The target is a CheW-like domain-containing protein from Gemmatimonadota, with the sequence: MKGYLLVRSEGKSYGLPVGRVLEVGDATEVLSIPRKLPAVRGLTPLRGRLVPLIHLGAFLSGRPAPAVEGVLTVVLVELAGKQVAFEVDDADAVVREEPLPVPRGQTLPWAAGVAERESGLVPILDLDALGDRI

The starting design is an 83-residue minibinder, with the sequence: MRAIVTKLGSIYIVRISDGNILYIFIVYPDEVELYSVWRNGVDIDPAEDLDLDIDEVDFDENEGVSAEVRAEIRRMLREALSR

Predicted starting complex, target first:
């Protein structure tokens, strides 16, 4: 399965490998629970299961999920043998292109590659590497 | 020990507090998942060290959840913990 889903979080663009994307949807209910990561908001029901809801940009930068109101756009992905929902600003389009290698000198341990877009280089997330951090 | 039950559609989240230990179960219509266990606010491995007697847990202060549903949740948790 090749390609990636373009998403944005905090105004920055990212690519999610499409083979790991299970659903793009909405989170309307979030149950706050104890959490080890500040980017996790809690649990949200998707497809009859409760999954962790993680703010993508905050997670990548190690920050708490920012305050939010209303319905949240989420991308359900398979990660570390489980399902999680990444909260994003929006999910745009599937791009069926091979990513480029991460440029030399970049310290993006969570990126598997980059894509060239008009807005610049877009990191393509390495969901296995991210799973080690959860 | 006291249980707090929260309903989300057909799913229940059951929080059981035992002193400094917090158990979080997710009860689906036909399945129970032990989601996490916390000791003093720190996530711990929910391994074979669990010593939770579900029959000692108080479910009574869950007014938004009927007595029939409370009994069914206890039954499902008892079955899950006995494995």
């Amino acid at each position: 399965m090749k390609g990636y889903l373009l998403v944005r979080s905090e105004g920055k663009s990212y690519g999610l490998p499409v083979g790991r994307v299970l659903e793009v949807g909405d989170a309307t209910e979030v149950l706050s629970i104890p959490r080890k990561l500040p980017a996790v908001r809690g649990l949200t029901p998707l497809r009859g299961r409760l999954v962790p809801l993680i703010h993508l940009g905050a997670f990548l930068s190690g920050r708490p999920a920012p305050a939010v109101e209303g319905v949240l756009t989420v991308v359900l992905v398979e990660l570390a043998g489980k399902q999680v929902a990444f909260e994003v600003d929006d999910a745009d389009a599937v791009v069926r292109e091979e990513p480029l290698p991460v440029p030399r000198g970049q310290t993006l341990p969570w990126a598997a590659g980059v894509a060239e877009r008009e807005s610049g280089l877009v990191p393509i997330l390495d969901l296995d590497a991210l799973g080690d951090r959860i | 020990m006291r249980a707090i039950v929260t309903k989300l559609g057909s799913i229940y989240i059951v929080r059981i507090s035992d002193g400094n230990i917090l158990y979080i179960f997710i009860v689906y219509p036909d399945e129970v998942e032990l989601y996490s266990v916390w000791r003093n606010g720190v996530d711990i491995d929910p391994a074979e060290d669990l010593d939770l007697d579900i029959d000692e847990v108080d479910f009574d202060e869950n007014e938004g959840v009927s007595a029939e549903v409370r009994a069914e949740i206890r039954r499902m948790l008892r079955e899950a913990l006995s494995r």

The site combines target strands and loops. Target Leu31, Ile33, Pro34, Leu43, Pro45 and Leu50 provide a hydrophobic surface, accompanied by the charged Glu29, Arg35, Lys36 and Arg49. The binder meets it mainly with side chains from four strands. All structures and effects on binding are computational estimates that have not been tested by experiment. Every substitution is made in the binder, and each trial is compared with the parent, the best design up to that point.

Trial 1 combines Tyr28→Gln, Tyr35→Met and Asp43→Gln, and is computed to be strongly unfavorable. In the parent, Tyr28 lies against target Arg49 and hydrogen-bonds to the backbone of target Leu50, Tyr35 covers target Ile33 and Leu43, and Asp43 forms a salt bridge with target Lys36. Without these rings and this charge, the variant cannot be placed reliably on the target. The responsibility of each substitution is unresolved.

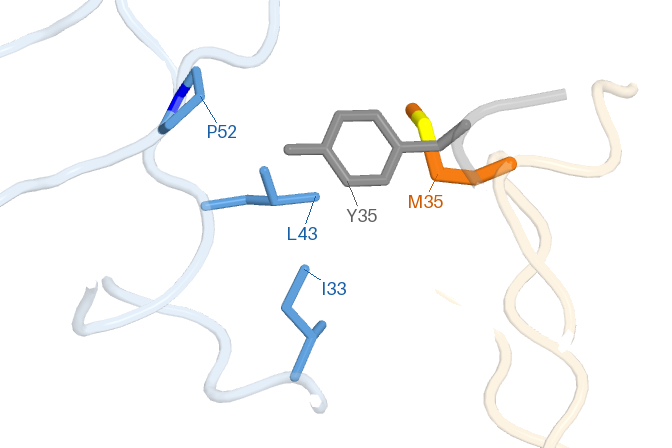
Binder Tyr35→Met is shown with target Ile33, Leu43 and Pro52, with the old side chain gray, the new one orange and target residues blue. These views use one predicted model apiece and draw its polar contacts as dashes; the text goes by what most predictions agree on, which may be fewer bonds.

In trial 2, Tyr28→Glu with Glu31→Tyr is also computed to be strongly unfavorable. Both parent residues engage target Arg49, the tyrosine through packing and the glutamate through a salt bridge. Exchanging ring and acid leaves the binding mode uncertain, which suggests that their placement around the arginine matters.

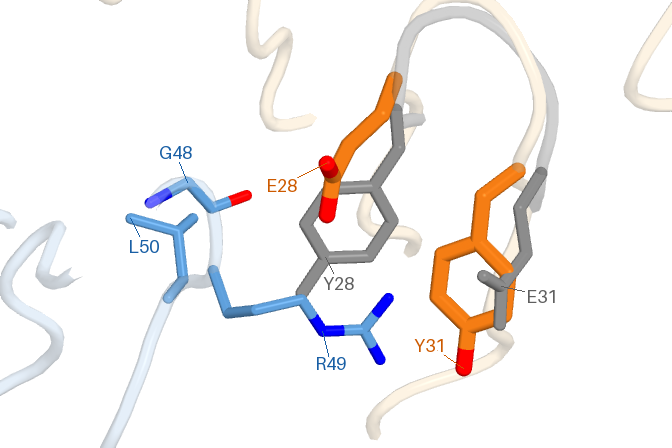
Binder Tyr28→Glu and Glu31→Tyr are superimposed on the parent's pose, beside target Gly48, Arg49 and Leu50.

Trial 3 pairs Ile11→Asn with Asp43→Glu and is computed to be strongly favorable. Binder Ile11 rests against target Arg49 and Leu50; asparagine keeps the leucine contact and hydrogen-bonds to the backbone of target Gly48. The longer Glu43 retains the salt bridge to target Lys36 and adds packing against it. Elsewhere, binder Thr6 reaches target Leu31 and binder Leu8 and Ile13 reach target Leu43, while binder Arg15 loses its hydrogen bond to the target Ser32 backbone. Either substitution could account for the gain, and both are carried forward.

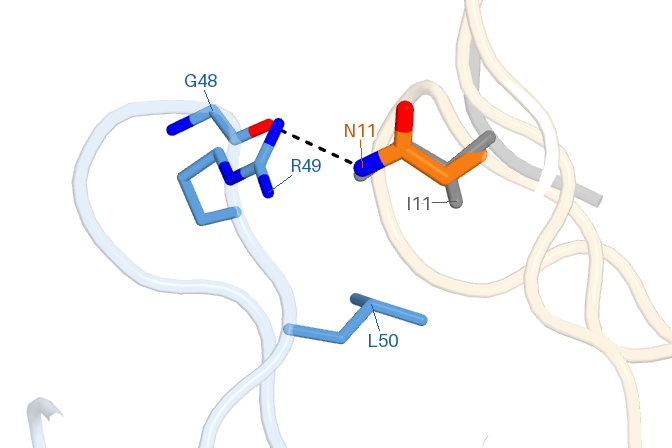
Binder Ile11→Asn is shown with target Gly48, Arg49 and Leu50.

Ile24→Glu and Tyr28→Ala, in trial 4, are computed to be highly unfavorable. The first puts a carboxylate where the parent makes a nonpolar contact with target Pro34, and the second removes the side chain that engages target Arg49 and Leu50. Both are plausible liabilities, but the modeled complex is too uncertain to distinguish them.

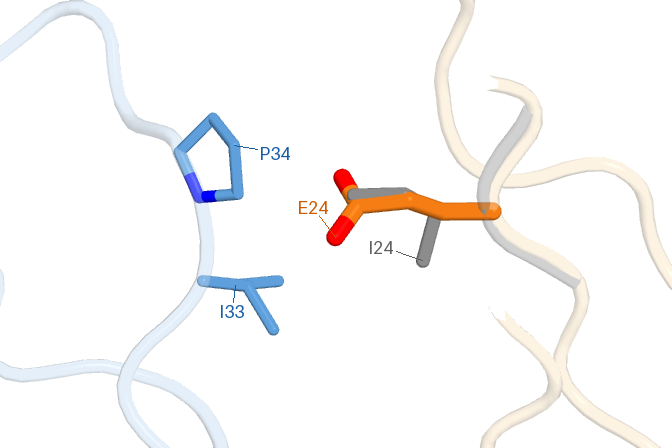
Binder Ile24→Glu is superimposed on the parent's pose, beside target Ile33 and Pro34.

Trial 5 introduces Asn11→Ser, Ile13→Val and Trp38→Tyr, a set computed to be favorable. Ser11 stays against target Leu50 without the hydrogen bond to target Gly48, and Val13 keeps target Leu31 but withdraws from target Leu43 and Leu50. Tyr38 still touches target Pro34 and now hydrogen-bonds to its backbone, giving up target Arg35 and Lys36. Binder Ile24 and Ile26 also lose some packing. A new salt bridge from binder Glu33 to target Arg49 may compensate, although the contacts do not clearly explain the gain. This variant becomes the parent.

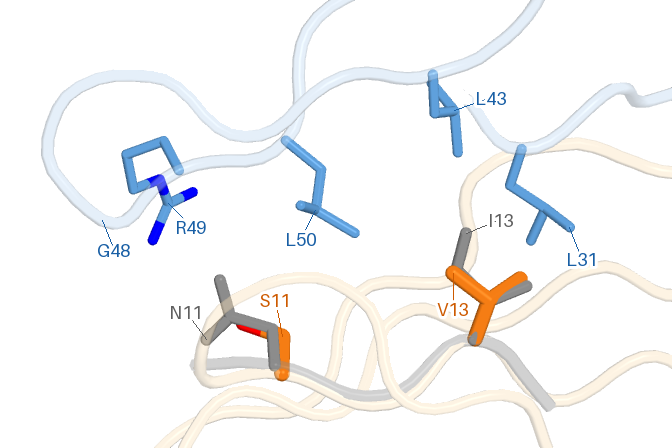
Binder Ile13→Val and Asn11→Ser are shown with target Leu31, Leu43, Gly48, Arg49 and Leu50.

In trial 6, Tyr35→Leu alone is computed to be unfavorable. Tyrosine spans target Ile33 and Leu43, whereas leucine reaches only the latter. Binder Leu22 also separates from target Pro34, and binder Ile24 shifts from target Ile33 to Pro34. Hydrophobicity alone therefore seems insufficient here, and the reach of the ring probably matters.

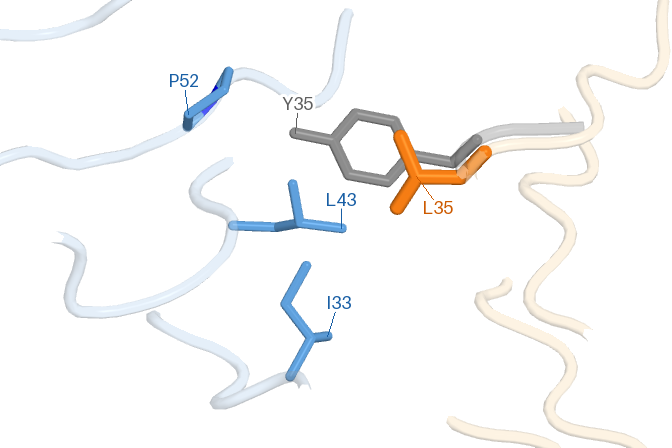
Binder Tyr35→Leu is shown with target Ile33, Leu43 and Pro52.

Trial 7, Leu8→Met with Tyr38→Ala, is computed to be unfavorable. Leu8, on the binder's first strand, sits among target Glu29, Leu31, Leu43, Pro45 and Leu50. Methionine gains target Val30 but loses target Leu43 and Pro45. Ala38 only grazes target Pro34 and cannot supply tyrosine's hydrogen bond. Poorer coverage at either position could explain the result.

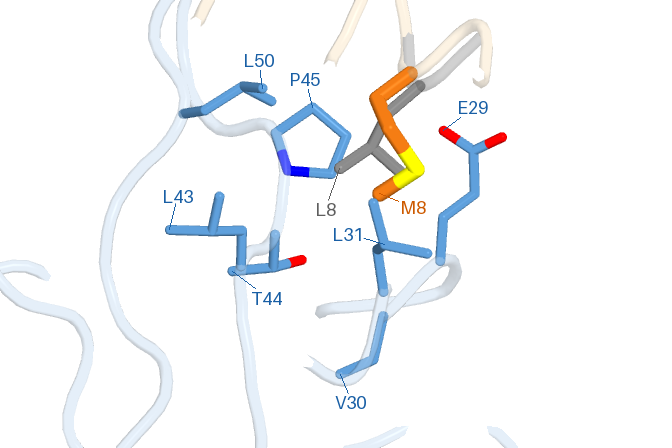
Binder Leu8→Met is shown with target Glu29, Val30, Leu31, Leu43, Thr44, Pro45 and Leu50.

For trial 8, the combination of Leu8→Asn, Ile26→Trp and Tyr28→Met is computed to be strongly unfavorable. All three parent residues contact target Leu50. The substitutions respectively add polarity, add bulk and remove a hydrogen-bonding group around it, and no dependable bound arrangement emerges to show which matters most.

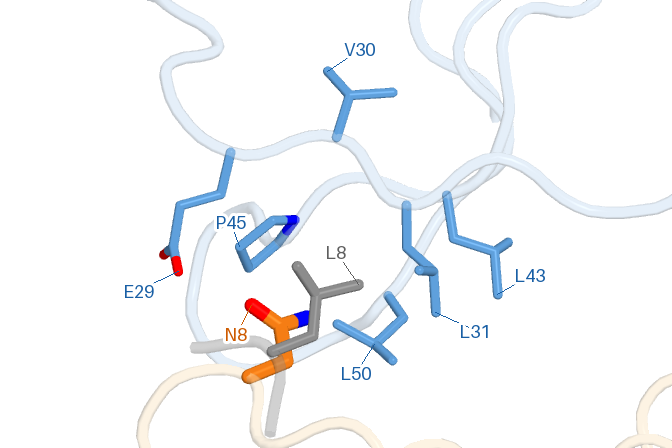
Binder Leu8→Asn is superimposed on the parent's pose, beside target Glu29, Val30, Leu31, Leu43, Pro45 and Leu50.

Trial 9 makes the single substitution Leu8→Ser, which is computed to be strongly unfavorable. With this change alone, the binder's position on the target becomes uncertain. A small polar side chain presumably cannot replace leucine among target Leu31, Leu43, Pro45 and Leu50, which points to binder Leu8 as a hydrophobic anchor.

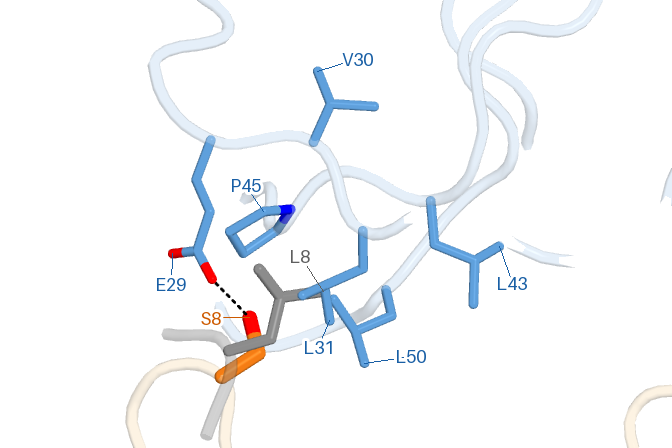
Binder Leu8→Ser is shown with target Glu29, Val30, Leu31, Leu43, Pro45 and Leu50.

Together, Gly9→Lys, Leu22→Met and Glu33→Asn are computed to be highly unfavorable in trial 10. In the parent, the loop residue Gly9 skims target Glu29 and Pro45, Leu22 rests on target Pro34, and Glu33 pairs with target Arg49. The variant has no well-defined binding mode. Crowding at the loop, altered packing and the lost charge are all possible causes.

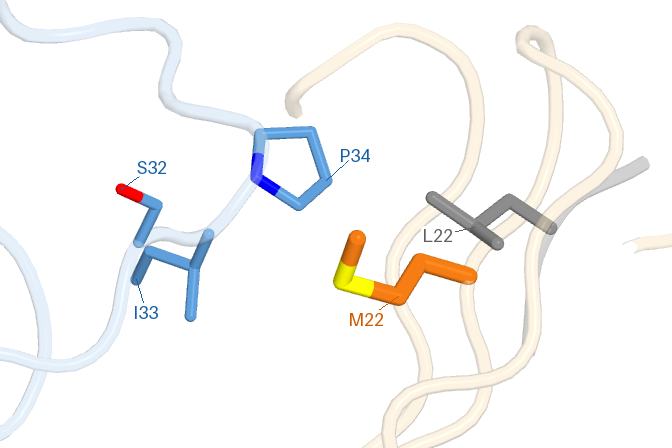
Binder Leu22→Met is shown with target Ser32, Ile33 and Pro34.

In trial 11, Tyr38→Trp, a return to the starting residue, is computed to be favorable. Tyrosine touches only target Pro34, whereas the larger indole extends across target Pro34, Arg35 and Lys36. Binder Arg15, Ile24 and Ile26 also gain contact with target Leu31, Pro34 and Leu43, respectively. Broad packing on this loop apparently outweighs tyrosine's hydrogen bond to the backbone, and the gain in trial 5 probably arises at binder position 11, 13 or both. Trp38 is carried forward.

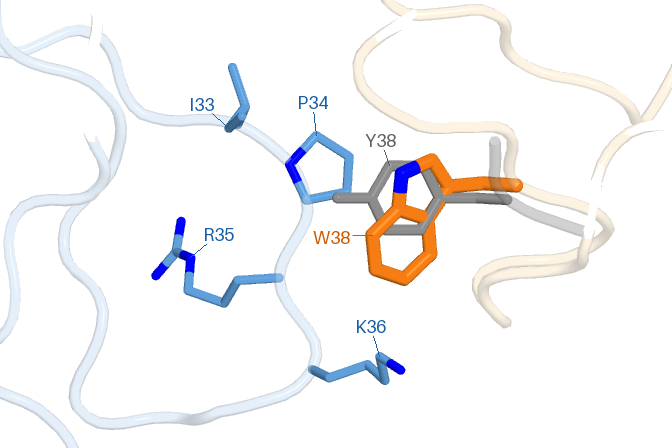
Binder Tyr38→Trp is shown with target Ile33, Pro34, Arg35 and Lys36.

Trial 12 combines Thr6→Val, Ile26→Phe and Glu43→Trp, and is computed to be unfavorable. Val6 retains target Leu31, and Phe26 retains target Leu43 and Leu50. Trp43 lies against target Lys36 but cannot form a salt bridge, while packing elsewhere is both gained and lost. The missing charge or the added bulk may be responsible, though the contacts do not settle the cause.

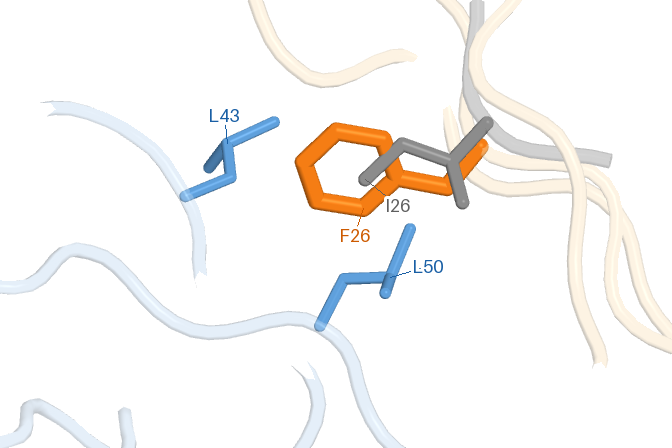
Binder Ile26→Phe is shown with target Leu43 and Leu50.

Arg15→Gln, Glu43→Asn and Asp51→Pro, in trial 13, are computed to be about neutral, and the parent is retained. Gln15 leaves target Leu31 and only brushes target Ile33 and Pro34. Asn43 touches target Lys36 without the salt bridge, and binder position 51 makes no persistent contact in either design. Unless the effects offset one another, neither binder Arg15 nor this salt bridge appears essential.

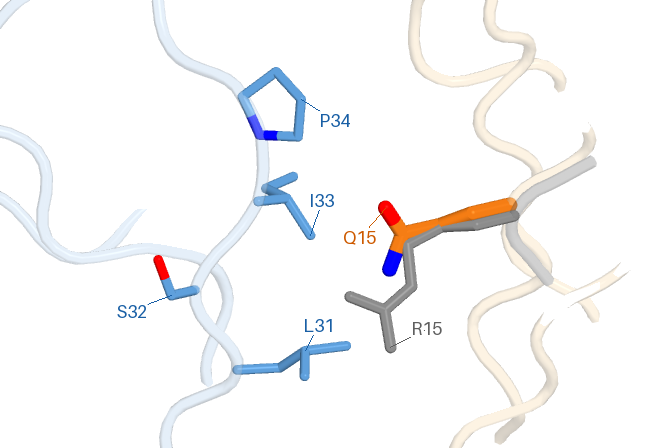
Binder Arg15→Gln is shown with target Leu31, Ser32, Ile33 and Pro34.

Trial 14 introduces Leu8→Val, Tyr35→Ile and Asn40→Asp, a set computed to be unfavorable. The shorter Val8 keeps target Leu31, Pro45 and Leu50 but falls short of target Glu29 and Leu43. Ile35 scarcely reaches target Leu43, and both it and binder Ile24 lose target Ile33. Binder position 40 has no lasting contact before or after, so reduced hydrophobic coverage is the likelier explanation.

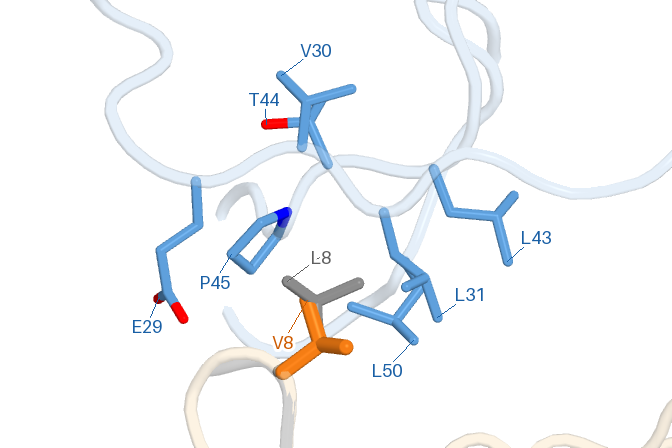
Binder Leu8→Val is shown with target Glu29, Val30, Leu31, Leu43, Thr44, Pro45 and Leu50.

In trial 15, Tyr28→Ile with Glu31→Asp is computed to be unfavorable. Neither new side chain engages the target consistently. Isoleucine lacks the ring that meets target Arg49 and the hydroxyl that can bond to the target Leu50 backbone. Aspartate preserves the charge but is probably too short to maintain the salt bridge to that arginine.

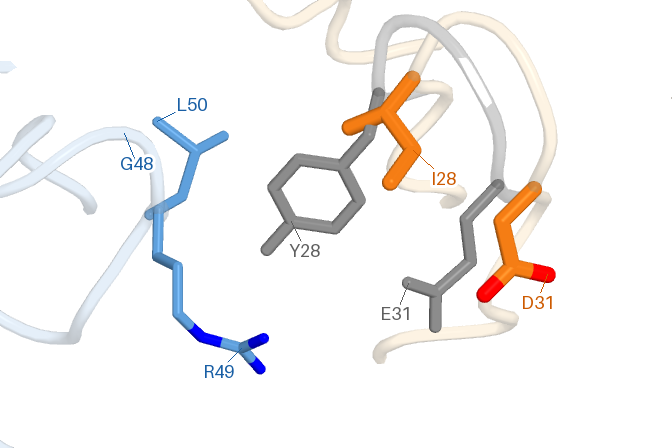
Binder Tyr28→Ile and Glu31→Asp are shown with target Gly48, Arg49 and Leu50.

Trial 16 isolates Tyr28→Gln, which is computed to be unfavorable. Glutamine hydrogen-bonds to target Arg49 and the target Gly48 backbone, but tyrosine's packing against the arginine and its bond to the target Leu50 backbone disappear. Binder Ile26 also loses target Leu43. New polar contacts seem unable to replace the combination of ring and hydroxyl.

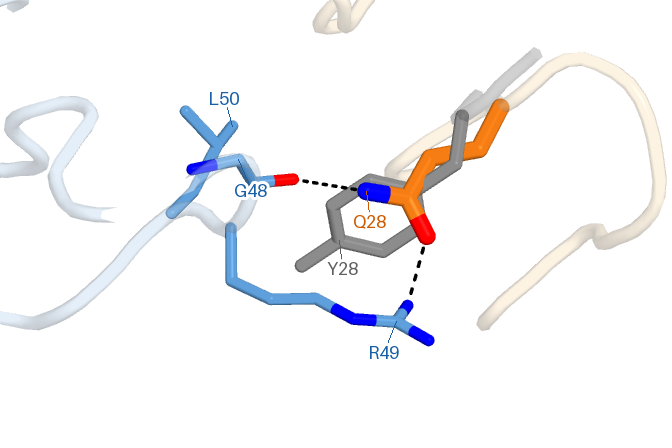
Binder Tyr28→Gln is shown with target Gly48, Arg49 and Leu50.

For trial 17, the combination of Gly9→Lys, Arg15→Gly and Leu22→His is computed to be strongly unfavorable. The binder docks differently, and the backbone hydrogen bond from its Gly9 to target Glu29 is lost. Binder position 15 leaves target Leu31 for marginal contact with target Leu43 and Leu50, while position 22 moves from target Pro34 to target Leu31, Pro45 and Leu50. Trial 10 also alters binder Gly9 and Leu22, which casts suspicion on these changes without separating them.

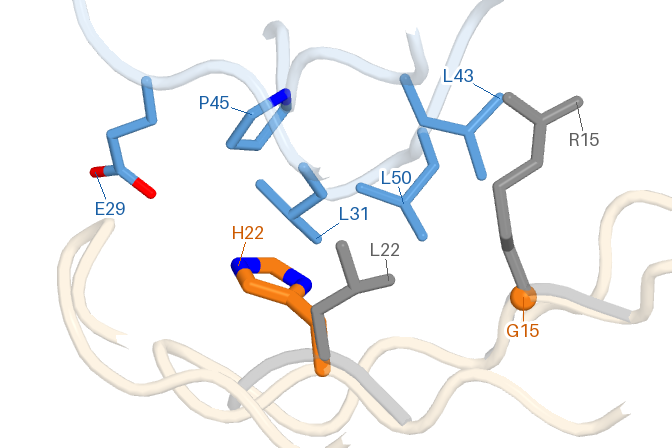
Binder Leu22→His and Arg15→Gly are shown with the parent superimposed on the new pose, beside target Glu29, Leu31, Leu43, Pro45 and Leu50.

Trial 18 combines Ser11→Asn, Ile26→Val and Trp38→Tyr, and is computed to be strongly unfavorable. Asn11 and Tyr38 regain hydrogen bonds to the backbones of target Gly48 and Pro34. However, Val26 loses target Leu43, Tyr38 loses target Arg35 and Lys36, binder Ile24 leaves target Pro34, and the salt bridge to target Lys36 breaks. Trial 11 suggests that Tyr38 accounts for part of the penalty; the other contributions are unresolved.

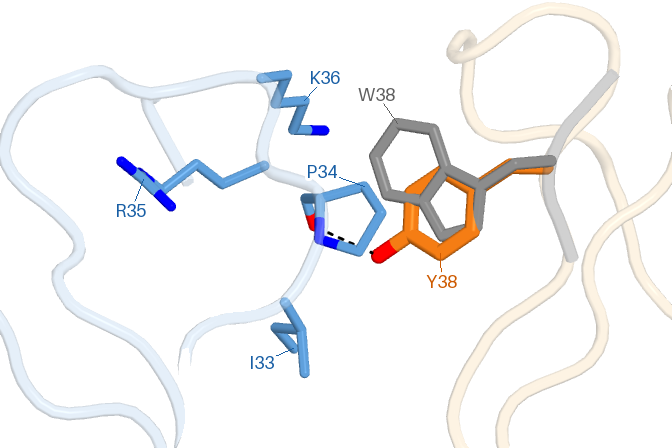
Binder Trp38→Tyr is shown with target Ile33, Pro34, Arg35 and Lys36.

The best design overall is the variant from trial 11. It differs from the start by Ile11→Ser, Ile13→Val and Asp43→Glu, a combination computed to be strongly favorable, and its interface is predicted with confidence. Its sequence is: MRAIVTKLGSSYVVRISDGNILYIFIVYPDEVELYSVWRNGVEIDPAEDLDLDIDEVDFDENEGVSAEVRAEIRRMLREALSR

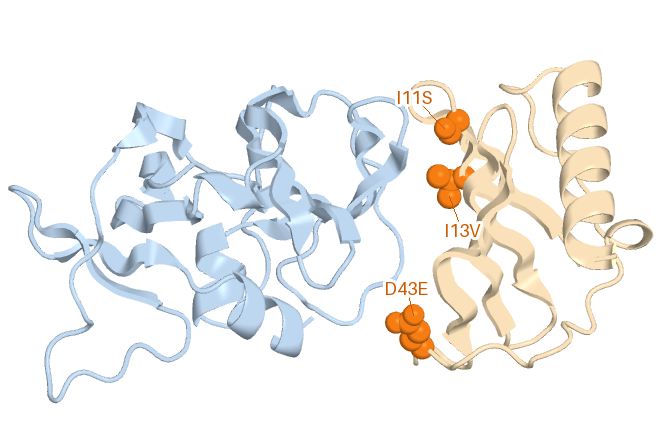
The whole final complex is shown with the target pale blue, the binder pale orange and the side chains that differ from the start as orange spheres.

The predictions favor a binder that covers this target's hydrophobic surface with well-fitted side chains. Single substitutions give the clearest support to binder Leu8 among target Leu31, Leu43, Pro45 and Leu50; binder Tyr28 against target Arg49 and the Leu50 backbone; binder Tyr35 across target Ile33 and Leu43; and binder Trp38 along target Pro34, Arg35 and Lys36.

Evidence for the remaining binder positions comes from combined substitutions and is less certain. It favors the small Ser11 and Val13 as a pair, glycine at position 9, and the aliphatic Leu22, Ile24 and Ile26. Glutamates at binder positions 31 and 33 complement target Arg49, and one at position 43 complements target Lys36, although that salt bridge may be dispensable. The predictions argue against a small polar residue at binder position 8, against removing the rings at 28 and 35, and against shrinking the ring at 38, even where a replacement offers a new hydrogen bond.